Design review of a minibinder against a DUF2288 domain-containing protein

The target was a DUF2288 domain-containing protein from Pseudomonadota.

Target sequence: MQPIDPQADSQPDMDPLELERVKLNQETARIAWTELQRFFAQGTVIWVSADLDLVEMGQRFTRDDAQGVAAEMERGAIARVGDDQARAWLQADASLWALVVRPWILVQE

Starting binder sequence: PPPQKPAEERGEYYEDFFNIPPEETLRAARERLEREGVKEGQLATLELIIEMAEEIGDYEIAEEYLDIYLAQ

The two are predicted to dock like this:
Amino acid sequence: MQPIDPQADSQPDMDPLELERVKLNQETARIAWTELQRFFAQGTVIWVSADLDLVEMGQRFTRDDAQGVAAEMERGAIARVGDDQARAWLQADASLWALVVRPWILVQE
Amino acid sequence: PPPQKPAEERGEYYEDFFNIPPEETLRAARERLEREGVKEGQLATLELIIEMAEEIGDYEIAEEYLDIYLAQ
């Protein structure tokens, strides 16, 4: 099974945005919610809707795209994780896709 | 999409980031509760305070917040 397009890693001149995306994708990990609860206390866990690409959202945070992030929060596509969601994930023994962009952790079910 | 890279290559950087002492978690959770006040929407914060206090061995704090939790 081919994991990715074989030409992506062999191309001599990937643009900087594509290189950034590859790095962020490689840094995305499946993590148990119990490992993330400590960051929930800090208020730094951001839920990302399944309709969005987690890595692309990570790129917005990396680039400090404050207007883009605010727009997604306003339309409800991302949000800080609240108590109700935290309890639901704890009760479900949830594991989530997580991407760290200091000081934030972006999570997606 | 899922990551392509083995977890151990990320571990050193993320291990430091994820290695938060329970005392720091307790402090942050108590500050969050103080700032927002105790209300129905904060049961997860109360549960976390209790768990961290027990992990530290501060059973006086754990019992105090358990009483608050049960009063909800």
């Amino acid at each position: 099974m081919q994991p990715i397009d074989p030409q992506a890693d062999s191309q001599p001149d990937m643009d900087p945005l594509e290189l950034e995306r590859v790095k962020l994708n490689q840094e995305t990990a499946r993590i148990a919610w119990t490992e993330l609860q400590r960051f929930f206390a800090q208020g730094t866990v951001i839920w990302v809707s399944a309709d969005l690409d987690l890595v692309e959202m990570g790129q917005r945070f990396t680039r400090d795209d404050a207007q883009g992030v605010a727009a997604e929060m306003e339309r409800g596509a991302i949000a800080r994780v609240g108590d109700d969601q935290a309890r639901a994930w704890l009760q479900a023994d949830a594991s989530l896709w997580a991407l760290v962009v200091r000081p934030w952790i972006l999570v997606q079910e | 999409p899922p990551p392509q890279k083995p977890a151990e290559e990320r571990g050193e950087y993320y291990e430091d980031f994820f290695n938060i002492p329970p005392e720091e978690t307790l402090r942050a959770a108590r500050e969050r509760l103080e700032r927002e006040g105790v209300k129905e929407g904060q049961l997860a914060t109360l549960e976390l305070i209790i768990e961290m206090a027990e992990e530290i061995g501060d059973y006086e704090i754990a019992e105090e917040y358990l009483d608050i939790y049960l009063a909800q």

All structures and binding outcomes described here were predicted by computation, not measured in a laboratory.

The first design combined A28W and A44K, and its complex with the target was likely looser than that of the starting binder. Binder A28, in helix 2, had rested against target A41, while binder A44, in helix 3, had sat among target F40, D83 and R87. The variant could not be placed reliably on the target. Crowding where a methyl group had fitted was a plausible cause, but neither substitution could be blamed alone, and both were dropped.

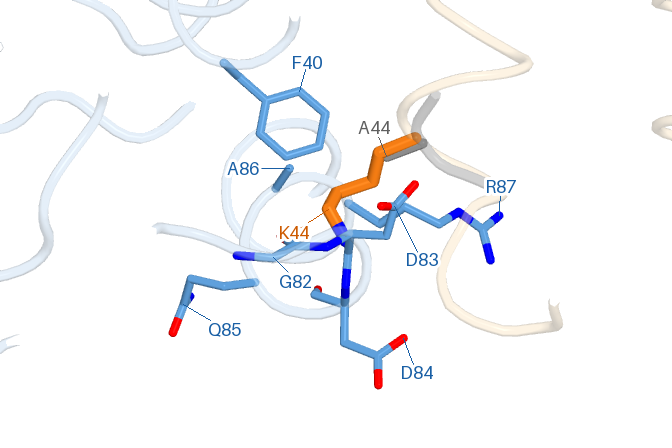
A44K laid onto the earlier pose near target F40, D83 and R87, with the old side chain gray, the new one orange and target residues blue. Each close-up shows one of several predicted models, with close polar atoms joined by dashes; a bond that most other predictions lack is treated as absent in the text.

Carrying F18L, the binder formed a predicted interaction that roughly matched that of the running best, still the starting design. The helix 1 phenylalanine had lain in a hydrophobic patch of target I31, L36, F39, V100 and I105. Leucine kept I31 and F39, lost the others and reached target E35. A smaller nonpolar side chain was apparently tolerated here, but it offered no advantage, so F18 stayed.

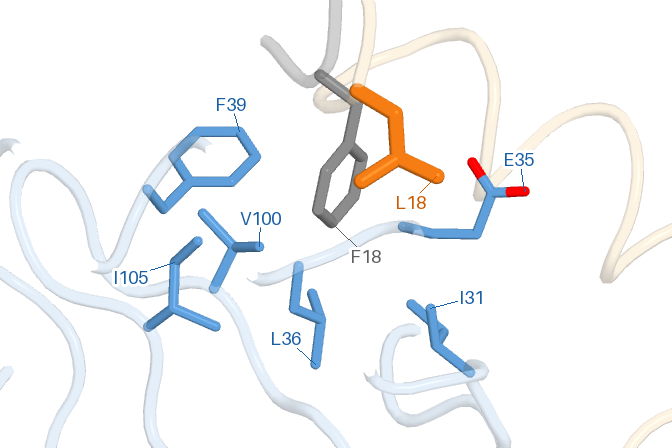
F18L beside target I31, E35, L36, F39, V100 and I105.

With T25V in place, predicted binding fell. The helix 2 threonine had leaned against target R38, and the valine variant had no dependable bound structure. Valine is similar in size but has a methyl where threonine has a hydroxyl, so polarity may have mattered beside the arginine, although no hydrogen bond had been modelled there.

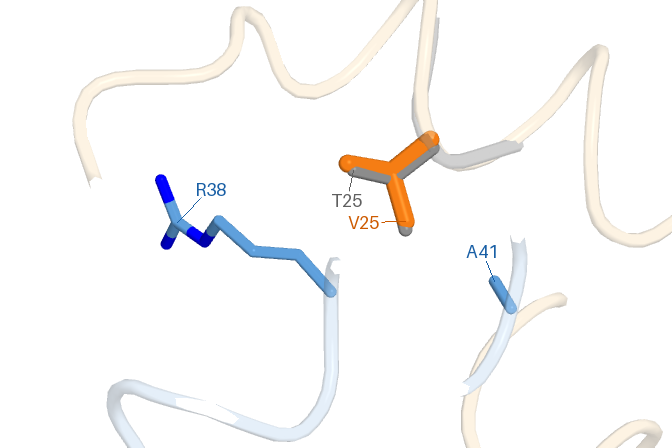
T25V with target R38 and A41.

Together, R32F and A44R appeared to impair binding in the predictions. Binder R32, in helix 2, had lain against target F40, hydrogen-bonded to its backbone and formed a salt bridge with target D83. Phenylalanine could supply neither polar interaction, and arginine put a long chain into the snug site of binder A44. Either could have been responsible, and the variant's position on the target remained uncertain.

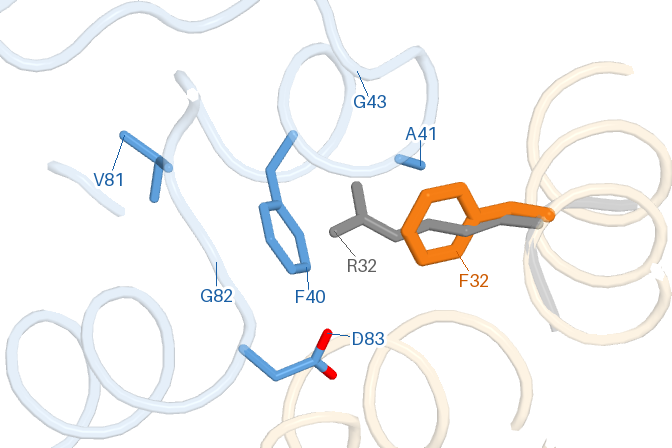
R32F laid onto the earlier pose near target F40, V81 and D83.

The complex formed by the binder bearing K5R and L43I was predicted to be tighter than with the running best. In the binder's N-terminal loop, K5 had contacted target Q26, whereas arginine only grazed target Q26 and T28. In helix 3, isoleucine kept leucine's contact with target R87 and added a backbone hydrogen bond to target D83. Binder F18 also gained a backbone hydrogen bond to target R38 as binder I20 lost its own, while binder P2 left target W97 and binder R32 lost its salt bridge. Better seating of helix 3 may have helped, but the substitutions were not separated. Both were carried forward.

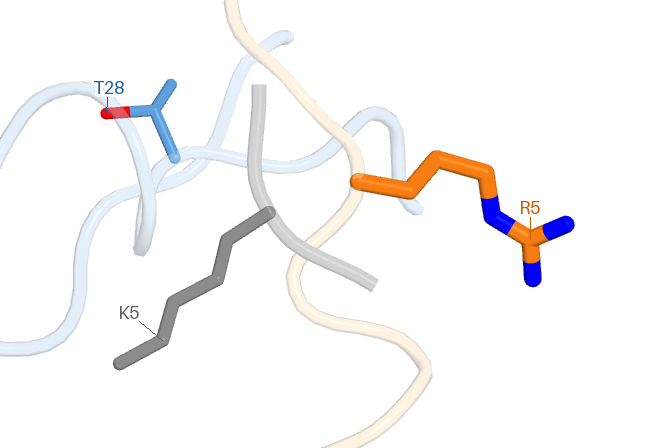
K5R near target T28, with the old binder laid onto the new pose.

Carrying D16E and Q42N, the binder formed a far weaker predicted interaction than the running best. Binder D16, in helix 1, had made a salt bridge with target R102, and the binder's loop residue Q42 had only brushed target D83. Each substitution preserved the functional group and changed the length by one methylene, yet no reliable complex emerged. Reach or local backbone preference may have mattered at either site.

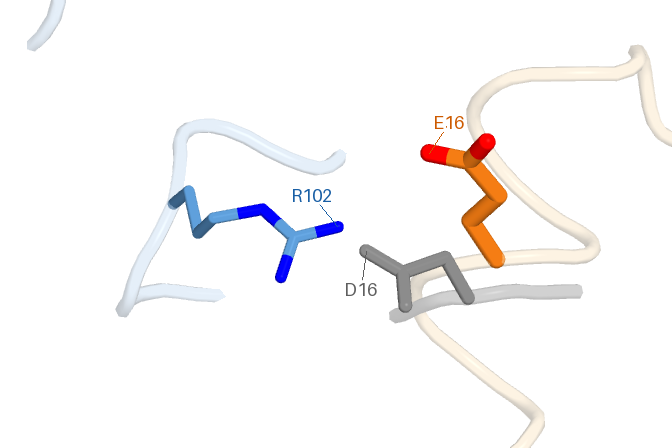
D16E beside target R102.

With E51D in place, predicted binding rose. The helix 3 glutamate had made only glancing contact with target Q37, and the shorter aspartate had no lasting contact with the target. The contacts did not explain the gain. E51D joined K5R and L43I in the running best.

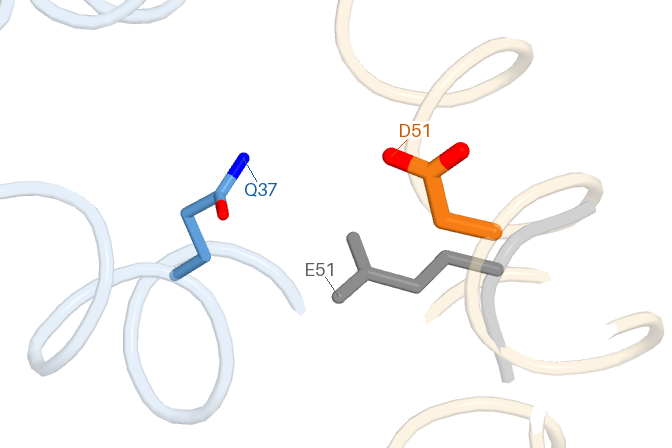
E51D near target Q37.

F17Y appeared to impair modelled binding. The helix 1 phenylalanine had nestled among target F39, V100, R102 and I105, and tyrosine kept all but I105. Binder R32 recovered its salt bridge with target D83 but lost a hydrogen bond to the backbone of target V81, and binder P3 came away from target T28 and W97. The added hydroxyl probably suited this largely nonpolar site poorly, and F17 was retained.

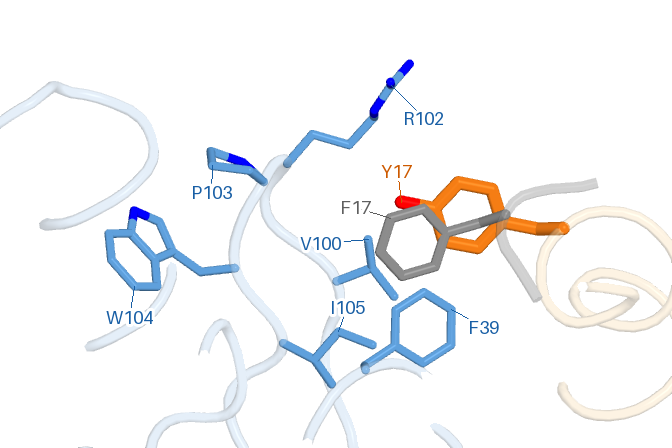
F17Y among target F39, V100, R102 and I105.

The complex with the binder bearing I20Y was predicted to be looser than with the running best. In the loop after helix 1, isoleucine had lain against target R38 and F39. Tyrosine left F39 and hydrogen-bonded to the target backbone at E35, Q37 and R38. New salt bridges linked binder R10 to target E35 and binder E24 to target R38, but binder F18 lost its backbone bond to R38 and binder A28 lost target A41. The new polar contacts apparently did not repay the disturbed fit.

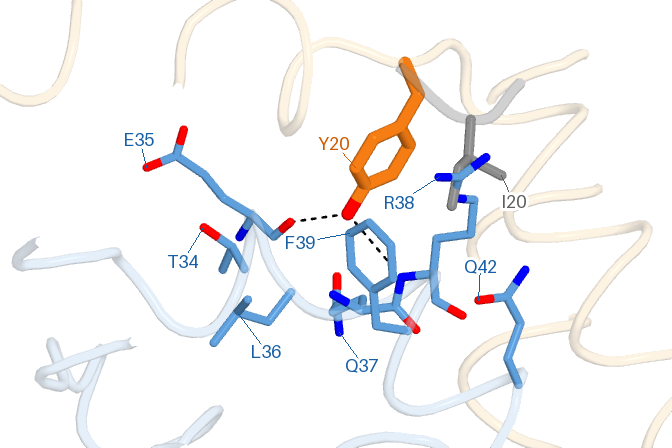
I20Y with target E35, Q37, R38 and F39.

Carrying A44W, the binder was predicted to interact far more weakly than the running best. The alanine had been enclosed by target F40, D83, A86 and R87, with its backbone hydrogen-bonded to D83. The tryptophan variant could not be positioned with any certainty. This design isolated position 44 and suggested that helix 3 approached the target too closely there to accommodate a bulky ring.

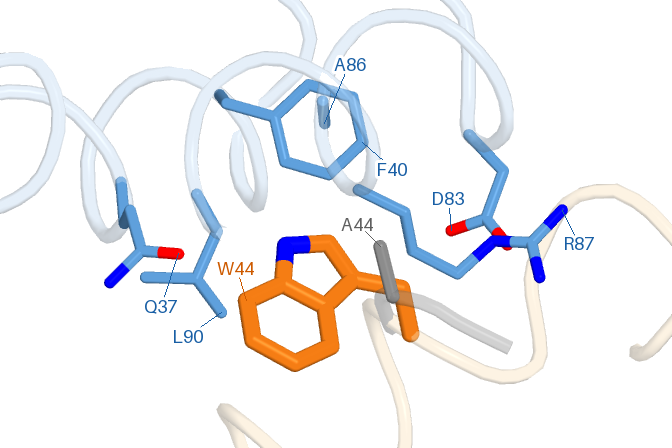
A44W among target F40, D83, A86 and R87.

With T25V in place again, now on a running best containing K5R, L43I and E51D, predicted binding fell sharply. Threonine had still been resting against target R38, and valine again gave no trustworthy bound arrangement. A loss in both backgrounds strengthened the inference that this position needed more than threonine's shape.

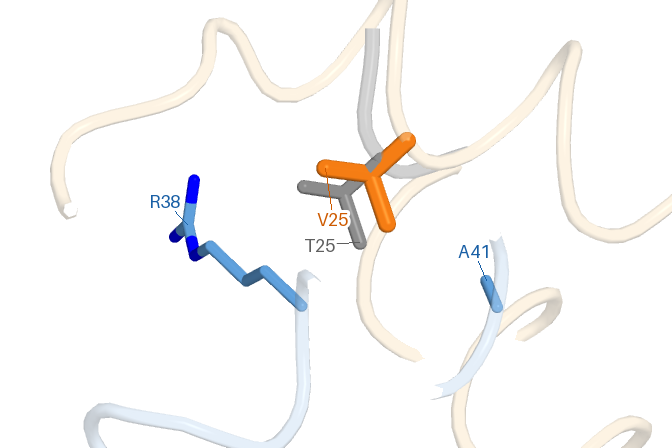
T25V near target R38 and A41.

L70R appeared to improve computed binding. Neither leucine nor arginine at this helix 4 position kept in contact with the target. Elsewhere, salt bridges returned between binder R32 and target D83 and between binder E47 and target R87, although binder I43 lost its backbone bond to D83 and binder E36 came near that like-charged residue. Any benefit was presumably indirect, perhaps through the binder's overall charge or the arrangement of its helices. L70R was carried forward.

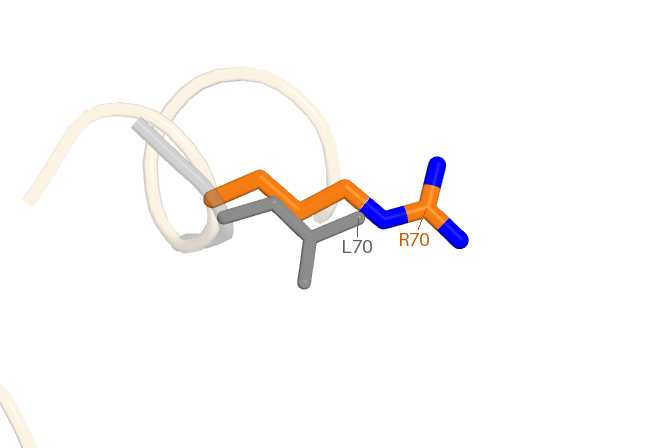
L70R, with no target residue close enough to be drawn.

The complex formed by the binder bearing Q42R and A44R was predicted to be far looser than with the running best. Binder R42 only skimmed target D83, as glutamine had. Binder R44 kept target F40 and D83 and hydrogen-bonded to target Q37, but gave up alanine's contacts with target A86 and R87. The salt bridge from binder D16 to target R102 also disappeared. Adding positive charge near D83 thus brought no net benefit. The loss agreed with the other enlargements of position 44, though Q42R could have contributed.

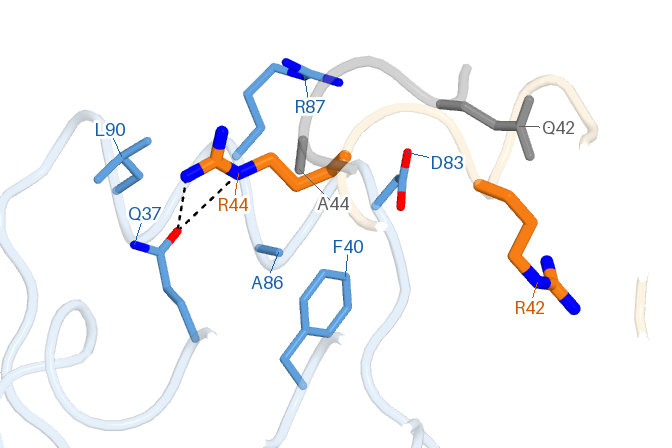
A44R and Q42R with target Q37, F40, D83, A86 and R87.

Carrying P3Q and A7I, the binder formed a much weaker modelled interaction than the running best. Binder P3, in the N-terminal loop, had lain against target T28 and W97, and glutamine exchanged these for a backbone hydrogen bond to target N25, while binder Q4 took up W97. Position 7, in helix 1, stayed at the fringe near target R30. Further along, binder Y14, D16 and F17 lost contacts with target E27, R102 and P103, respectively. Losing proline's rigid ring or enlarging the alanine may have shifted helix 1.

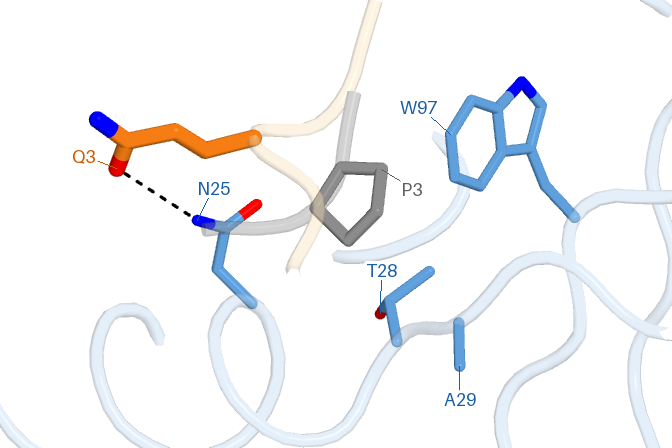
P3Q with target N25, T28, A29 and W97.

With T45V in place, predicted binding dropped steeply. Near the start of helix 3, threonine had hydrogen-bonded to target D83 through both its backbone and its side chain. Valine made neither bond and lay against target F40 and A41 instead. More distant contacts shifted too, with binder D16 losing target R102 and binder F18 losing target I105. A hydroxyl and a backbone amide can hold a carboxylate together, and nonpolar contact seemed a poor replacement.

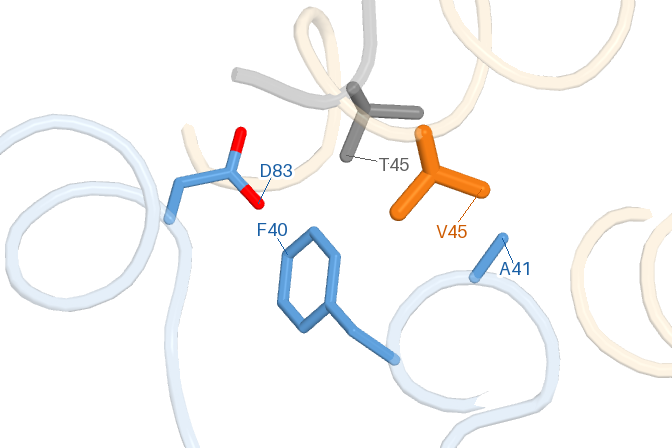
T45V with target F40, A41 and D83.

E24D appeared to impair predicted binding severely. The helix 2 glutamate had only grazed target Q42, yet the aspartate variant could not be placed reliably. So light a contact did not account for the loss. Aspartate's shorter reach or lower helix propensity was a possible cause.

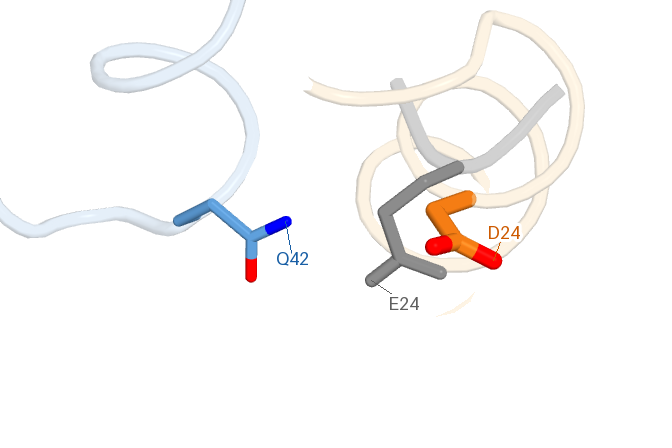
Binder substitution E24D near target Q42.

The complex with the binder bearing A28S was expected to be far looser than with the running best. The alanine had fitted against target A41 and Q42, and the serine variant yielded no dependable complex. Since serine adds little bulk, the cost may have come from burying a hydroxyl or weakening helix 2. Together with the earlier paired design containing A28W, this suggested a site suited to a small, nonpolar side chain.

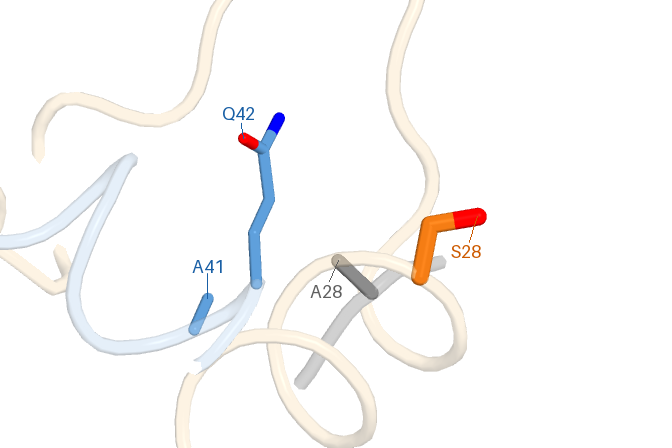
A28S laid onto the earlier pose beside target A41 and Q42.

The best design overall carried K5R, L43I, E51D and L70R. It was predicted to bind far better than the starting binder, and its interface was modelled with confidence.

Final binder sequence: PPPQRPAEERGEYYEDFFNIPPEETLRAARERLEREGVKEGQIATLELIIDMAEEIGDYEIAEEYLDIYRAQ

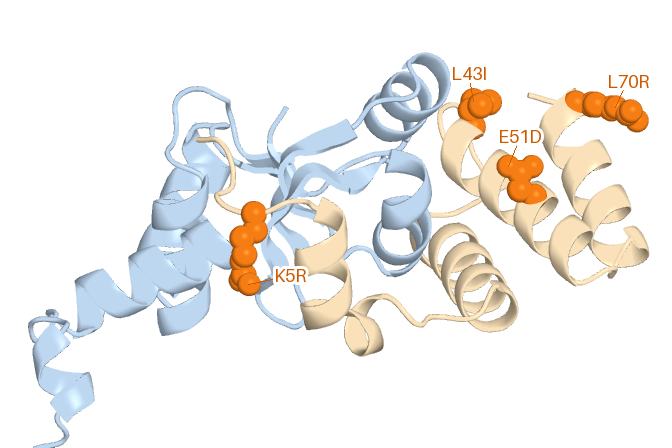
The whole final complex, with the target pale blue, the binder pale orange and side chains that differ from the start as orange spheres.

The predictions favored a binder that covered the target's hydrophobic patch around I31, F39, V100 and I105 with nonpolar side chains. On the binder, that meant phenylalanine at 17, phenylalanine or leucine at 18 and isoleucine at 20, with D16 pairing with target R102 at the edge. They also favored alanine at binder positions 28 and 44, where the helices came close to target A41 and F40, and threonine at 25 and 45, facing target R38 and D83. Salt bridges from binder R32 to target D83 and from binder E47 to target R87 completed that side, while binder P3 lay against target W97 on the other.

The substitutions to avoid, by these predictions, were large residues at 44, tyrosine at 17 or 20, serine at 28, valine at 25 or 45 and aspartate at 24, however conservative some of them looked. The predicted gains came from substitutions at the rim of the interface or away from it, which left the central side chains intact.